Designing a nanobody against a PsbP-domain protein

The target is a PsbP C-terminal domain-containing protein from rosids, and the sequence used may be just one domain of it. Its site combines a helical surface with a neighbouring strand. All structures here are computed, and every effect on binding comes from calculation rather than experiment.

Target: MALAHDSAFKDRYLQLQSVRVRFIPTEKNDIREVGPMDEVVYDLVKHKFAAPNQVATIYDMKERVEDGRSYYTFEYGLRTPIYATTSFATVAVGNNRYYTLIVGANERRWRKVKKQLQVVADSLKILEI

Starting nanobody: QVQLQESGGGLVQPGGSLRLSCAASGRTDDLLLMGWFRQAPGKGREFVASIKKFTSSTDYTDSVKGRFTISRDNAKNTMYLQMNNLKPEDTATYYCARALFSRGALIPERYDHWGQGTQVTVSS

Computed backbone of the complex, before any changes:
Amino acid sequence: MALAHDSAFKDRYLQLQSVRVRFIPTEKNDIREVGPMDEVVYDLVKHKFAAPNQVATIYDMKERVEDGRSYYTFEYGLRTPIYATTSFATVAVGNNRYYTLIVGANERRWRKVKKQLQVVADSLKILEI
Amino acid sequence: QVQLQESGGGLVQPGGSLRLSCAASGRTDDLLLMGWFRQAPGKGREFVASIKKFTSSTDYTDSVKGRFTISRDNAKNTMYLQMNNLKPEDTATYYCARALFSRGALIPERYDHWGQGTQVTVSS
């Protein structure tokens, strides 16, 4: 799995159940400069990804290093009284941008797609442009 | 809220062993870092050992390395401290504690939930 420009990234993931890709400018060079994995993931899930009416749960997190660049990949759930979703997310920094990939599904489909979505999140790779 | 309860303390002879348990109940999905501290009379709380939930990474104070082993069973929400080759200087009240983050894990002030403690006495 390779990440390139935003348009190429969306083309690679168009067949997934739900895929969200975002990037914003940054002066940082690596995700480790944002903070240690446990703090970064906790803040993202509990304070950024969860809406005020959603209960967030972190199920797993791990770090990988590819070509000198760190990636934080995590699994989390969001729940309201009427629905629940589970997602994998990967965050990384490269090319002066902070990248966020989120792939997820509702609870009825999660068991069917979990392994495929995990491969997608684990395969994210930022290519230098 | 999370509730922490220690057990397994007691009186033991030098060279003996004890296994402490820390059972967590209530809201346990945020137990990212768990630790053991100990306090002898008239002294402050001293870091003993810690364990991270997701990496199982451990850390120990120098005086217990090779003698104590921290572990956790995430399915039971329970942390353990296996204490072998106990010495009189290990005598203390042992506390389990939780912190949200691993930064500053040696510092008692970084832990926001504490058990009530269990007494370990090592004497001949």

Numbering runs sequentially along each chain, not by an antibody scheme. The target's site comprises loop residue P36, helical residues M37, D38, E39, Y42 and K46, and the strand from I58 to E63.

In the starting binder's CDR1, D30 forms a salt bridge with target K46, R27 sits near that same positive charge, and L32 rests on Y42. F54 in CDR2 lies against the target strand. In CDR3, L100 and F101 meet target Y42, S102 hydrogen-bonds to D38, and F101 and R103 contact E39, the arginine through a salt bridge. Every substitution below is in the binder, and each candidate is compared with the current lead, initially this design.

True or false: L32→M/F54→L would outperform the current lead in binding the target.

Prediction: False, it would underperform. L32 originally touches target Y42, and F54 spans I58 through M61. The candidate has no reliable pose, so its contacts are unknown. Both replacements remain hydrophobic, which suggests that shape matters too, but neither can be blamed individually.

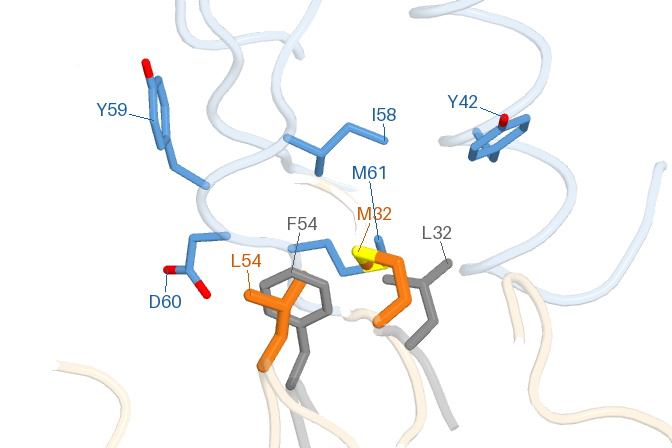
Binder L32→M/F54→L near target Y42 and I58 to M61, with old side chains gray, new ones orange and target residues blue. The close-ups each come from a single predicted structure, whose polar contacts are dashed; the description keeps to bonds found in a majority of the models.

Is F54→V a help, a hindrance or neither for binding?

Prediction: A hindrance. This substitution alone leaves the model unable to place the binder confidently. A short, branched valine probably cannot cover the strand as the broad phenyl ring does.

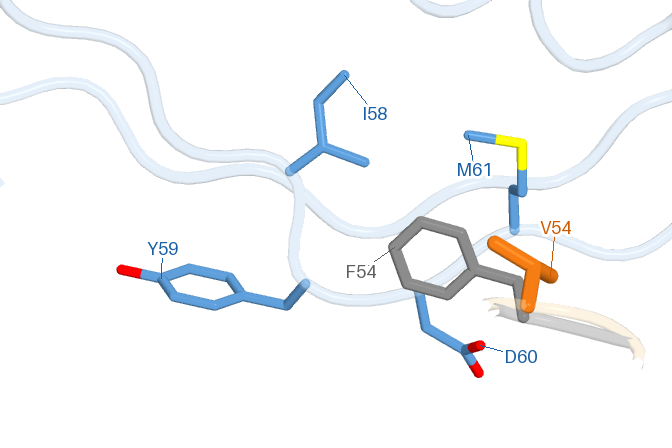
F54→V overlaid on the earlier design's pose, beside target I58, Y59, D60 and M61.

What does F54→I/R103→K do to binding?

Prediction: Decline. No dependable pose emerges. Isoleucine removes the ring from the target strand, while lysine keeps the charge but lacks the guanidinium group that pairs with target E39. Either could contribute.

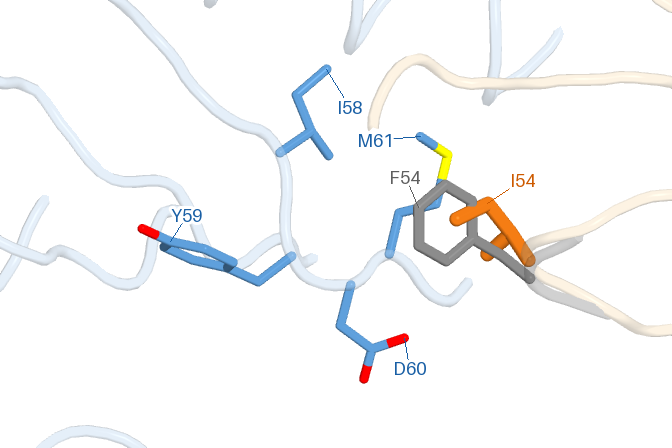
F54→I overlaid on the earlier design's pose, beside target I58, Y59, D60 and M61.

After L32→E/S102→G, does the binder attach better than before?

Prediction: No, it attaches less well, and its placement is uncertain. Glutamate brings negative charge to a position touching target Y42, near an already acidic helix. Glycine removes the hydroxyl of a serine that hydrogen-bonds to D38. Both are plausible costs.

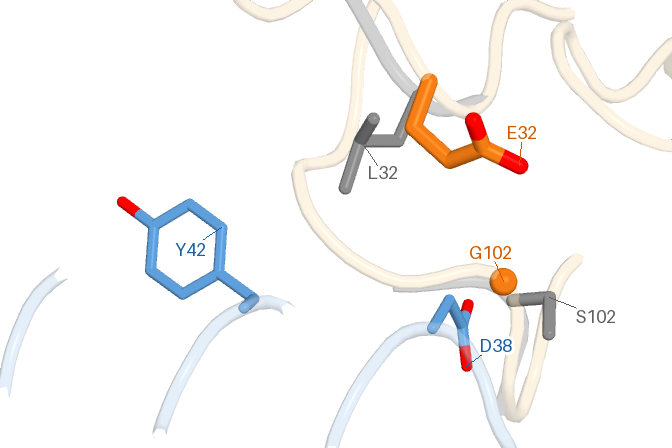
L32→E/S102→G overlaid on the earlier design's pose, with target D38 and Y42.

True or false: D29→A/L100→G would outperform the current lead.

Prediction: False, the two would roughly tie. D29 only grazes target K46 and A56, and A29 likewise brushes T57 and I58. G100 retains little of leucine's contact with Y42. The pose shifts, costing F101 its contact with target E39 and S102 its backbone hydrogen bond to D38. Binder K52 gains a salt bridge to D38, which may compensate. The starting design remains the lead.

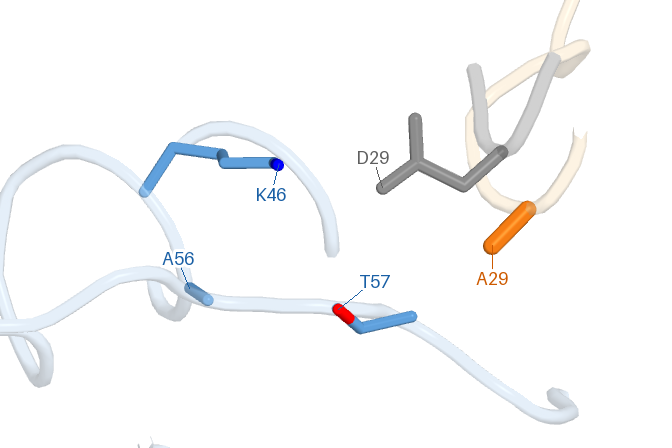
D29→A with target K46, A56 and T57.

What is the verdict on L32→N/A105→G: help, hindrance or neither?

Prediction: A help. N32 gives up leucine's contact with target Y42, and CDR3 position 105 has no stable contact before or after. Binder R27 no longer sits close to target K46, so relief of charge repulsion may contribute, though the direct contacts do not explain the gain. Both substitutions are carried forward.

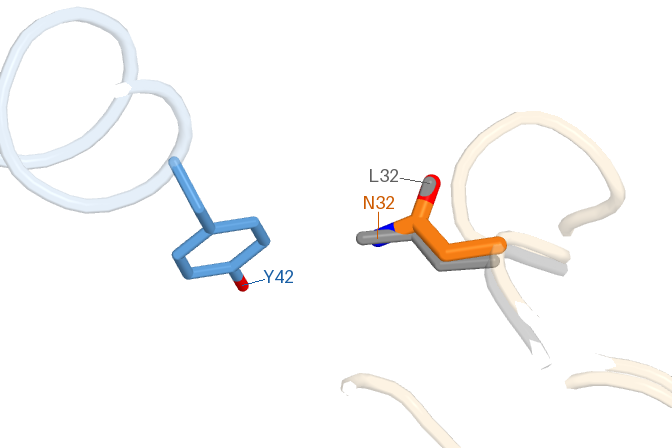
L32→N with target Y42.

Which verdict describes the effect of M34→S/T55→Q on binding?

Prediction: Improvement. Position 34 in CDR1 makes no steady target contact in either form. In CDR2, Q55 reaches target M37 and K62, where threonine had no lasting contact. The longer polar side chain plausibly extends the interface, although an indirect effect of S34 cannot be excluded. This candidate becomes the current lead.

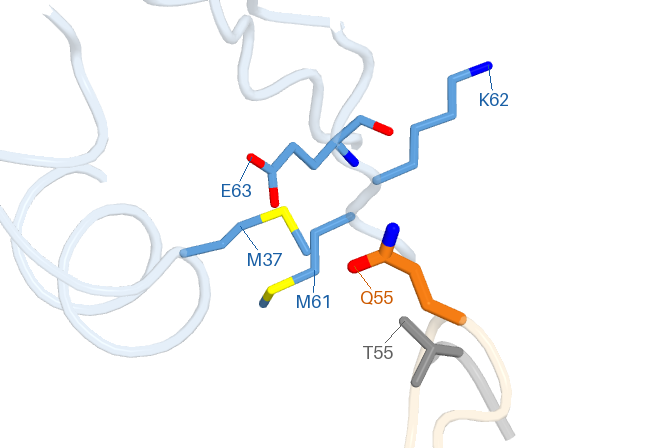
T55→Q with target M37, M61, K62 and E63.

Does F54→T make the binder attach better?

Prediction: No, it attaches far less well. In the current lead, F54 covers target Y59, D60 and M61; with threonine, no credible pose is found. Like valine, this small branched residue probably leaves too much of the strand uncovered.

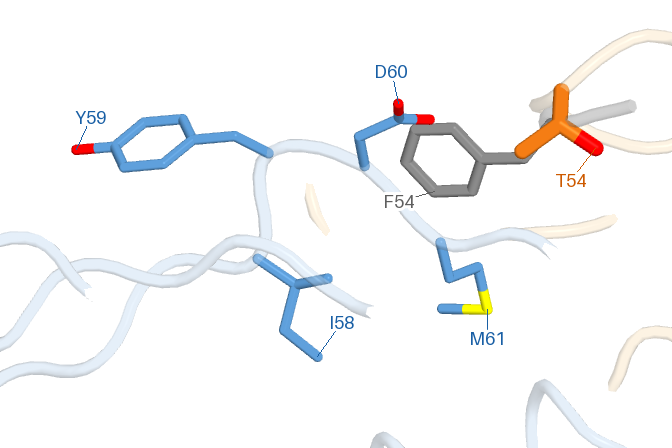
F54→T overlaid on the earlier design's pose, beside target I58, Y59, D60 and M61.

True or false: N32→F would bind better than the current lead.

Prediction: True, it would bind better. N32, which by now rests against target D38, gives way to a ring touching D38, Y42 and M61. Binder R103 also gains packing against E39. Phenylalanine appears to fill the space between helix and strand, with an aromatic partner in Y42 and a hydrophobic one in M61. F32 is carried forward.

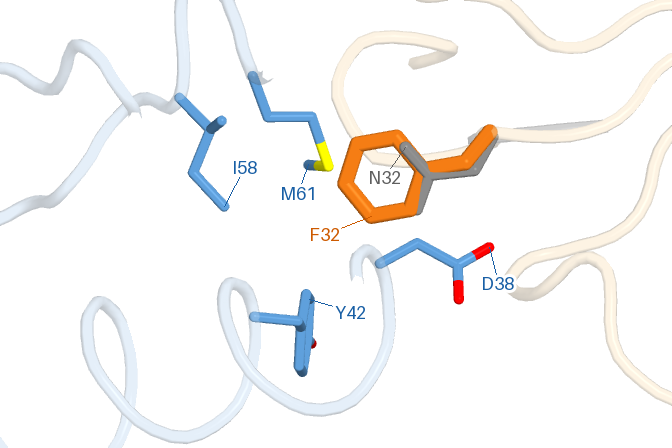
N32→F with target D38, Y42, I58 and M61.

Would F32→H help binding, hinder it or do neither?

Prediction: It would hinder it. Histidine keeps target D38 and Y42 but loses M61. Binder F54 picks up I58, while R103 loses its packing on E39. The smaller, more polar ring seems less able to link helix and strand.

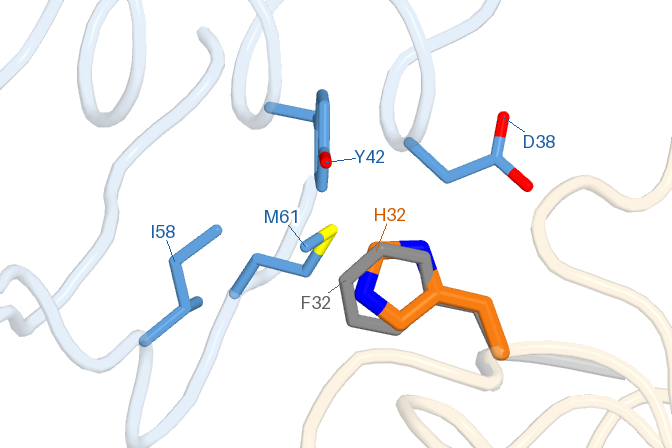
F32→H with target D38, Y42, I58 and M61.

What is the binding consequence of D30→L/F54→M?

Prediction: Decline, and a steep one. The candidate cannot be positioned with confidence. Leucine cannot reproduce the salt bridge to target K46 made by D30, which also touches Y42, and flexible methionine replaces the rigid ring on the strand. Their separate costs are unknown.

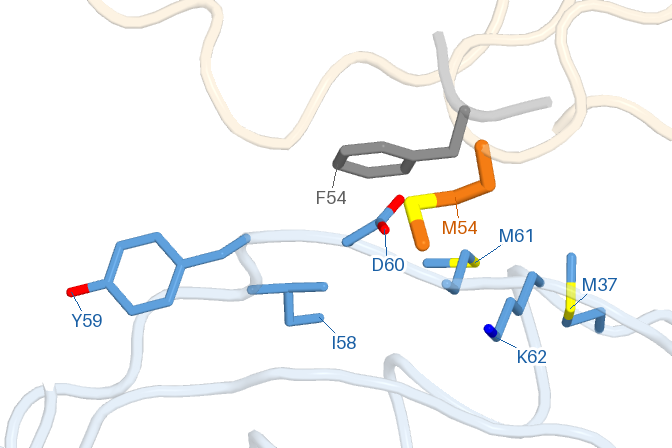
F54→M overlaid on the earlier design's pose, beside target M37 and I58 to K62.

Is the binder's attachment any better after F32→L?

Prediction: No, it is much weaker. Restoring the original leucine retains target D38 but loses both Y42 and M61. As with histidine, F54 gains I58 and R103 loses packing on E39. Since histidine keeps Y42 and costs less, a flat ring seems more useful here than hydrophobicity alone.

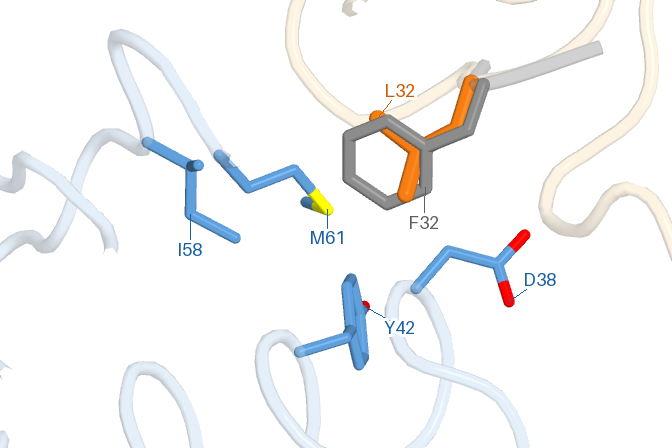
F32→L with target D38, Y42, I58 and M61.

True or false: F32→D/Q55→Y would outperform the current lead.

Prediction: False, it would fall far behind, with no trustworthy pose. Aspartate replaces the ring between helix and strand with a charge that target D38 could repel. Tyrosine adds bulk where Q55 meets K62, but cannot be judged separately.

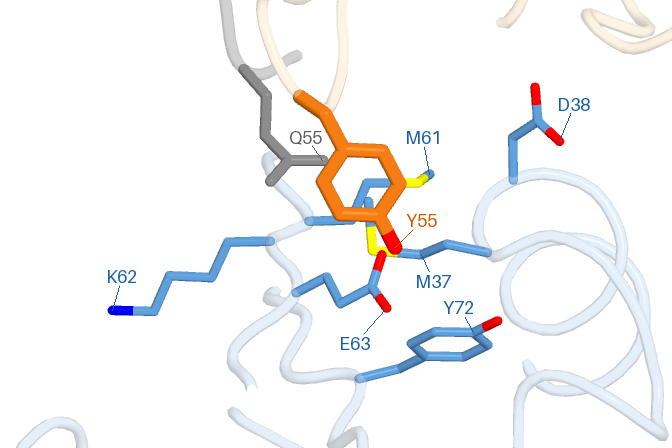
Q55→Y overlaid on the earlier design's pose, with target M37, D38, M61, K62, E63 and Y72.

Does F101→L count as a help, a hindrance or neither?

Prediction: A major hindrance. Leucine touches the same target residues, D38, E39 and Y42, yet binder F32 loses its contact with D38. That small difference hardly explains the size of the drop. The larger ring may fit the helix more closely and support F32.

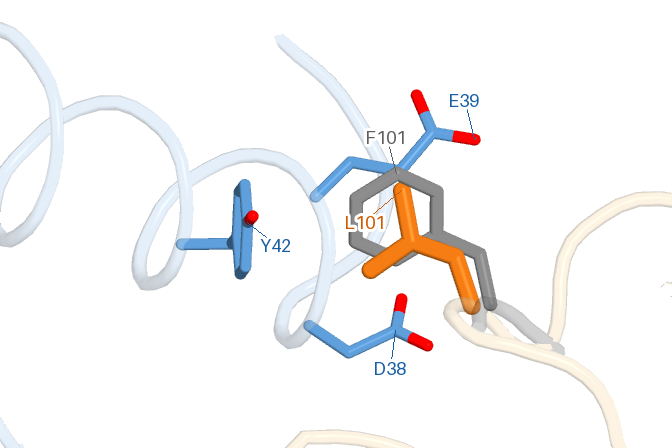
F101→L with target D38, E39 and Y42.

What verdict sums up binding after F54→Y/S102→N?

Prediction: Decline, by a wide margin. Y54 keeps target D60 and M61 and hydrogen-bonds to the backbone of Y59. N102, however, loses serine's hydrogen bonding to D38 and finds no steady partner. Binder Q55 also loses K62, and R103 its packing on P36 and E39. Disruption around position 102 is a plausible cause, but tyrosine is never tested alone.

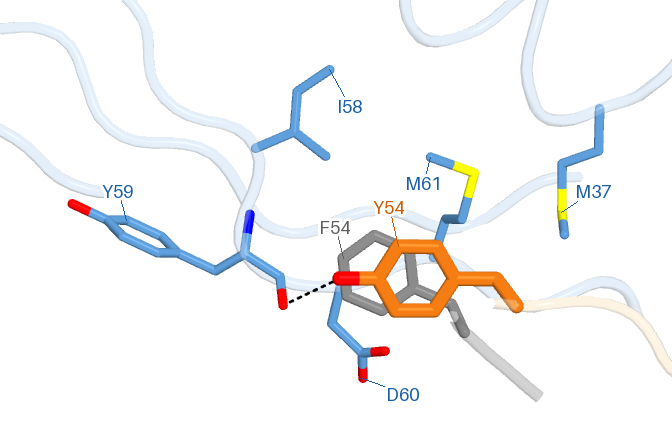
F54→Y with target M37, I58, Y59, D60 and M61.

The best design overall carries L32→F/M34→S/T55→Q/A105→G relative to the start. Its modelled interface is confident, and it is predicted to bind far better than the starting nanobody.

Final nanobody: QVQLQESGGGLVQPGGSLRLSCAASGRTDDLFLSGWFRQAPGKGREFVASIKKFQSSTDYTDSVKGRFTISRDNAKNTMYLQMNNLKPEDTATYYCARALFSRGGLIPERYDHWGQGTQVTVSS

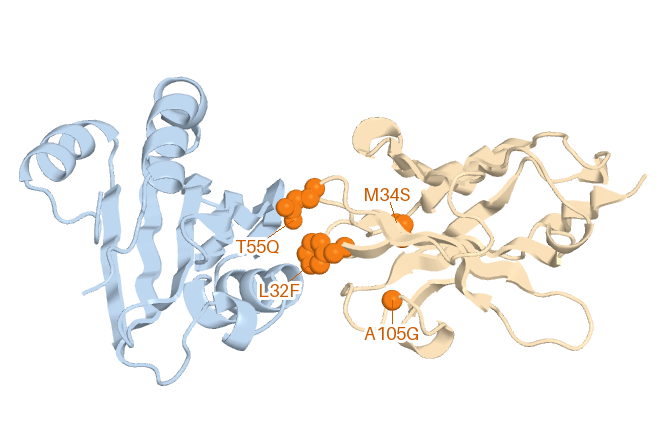
The final complex, with the target pale blue, the binder pale orange and side chains that differ from the start as orange spheres.

The predictions favor a binder with phenylalanine at three positions: F32 linking target D38, Y42 and M61, F54 covering Y59 through M61, and F101 lying on D38, E39 and Y42. Around them, the favored design pairs acidic D30 with target K46 and basic R103 with E39, offers the small hydroxyl of S102 to D38, and reaches K62 with the long polar Q55. Those supporting residues change only in combinations, so their individual importance is less certain. L100 touches target Y42 but may be more tolerant of change. The predictions argue against trading the three rings for smaller or aliphatic side chains and, more tentatively, against placing an acid at position 32 or giving up serine at 102.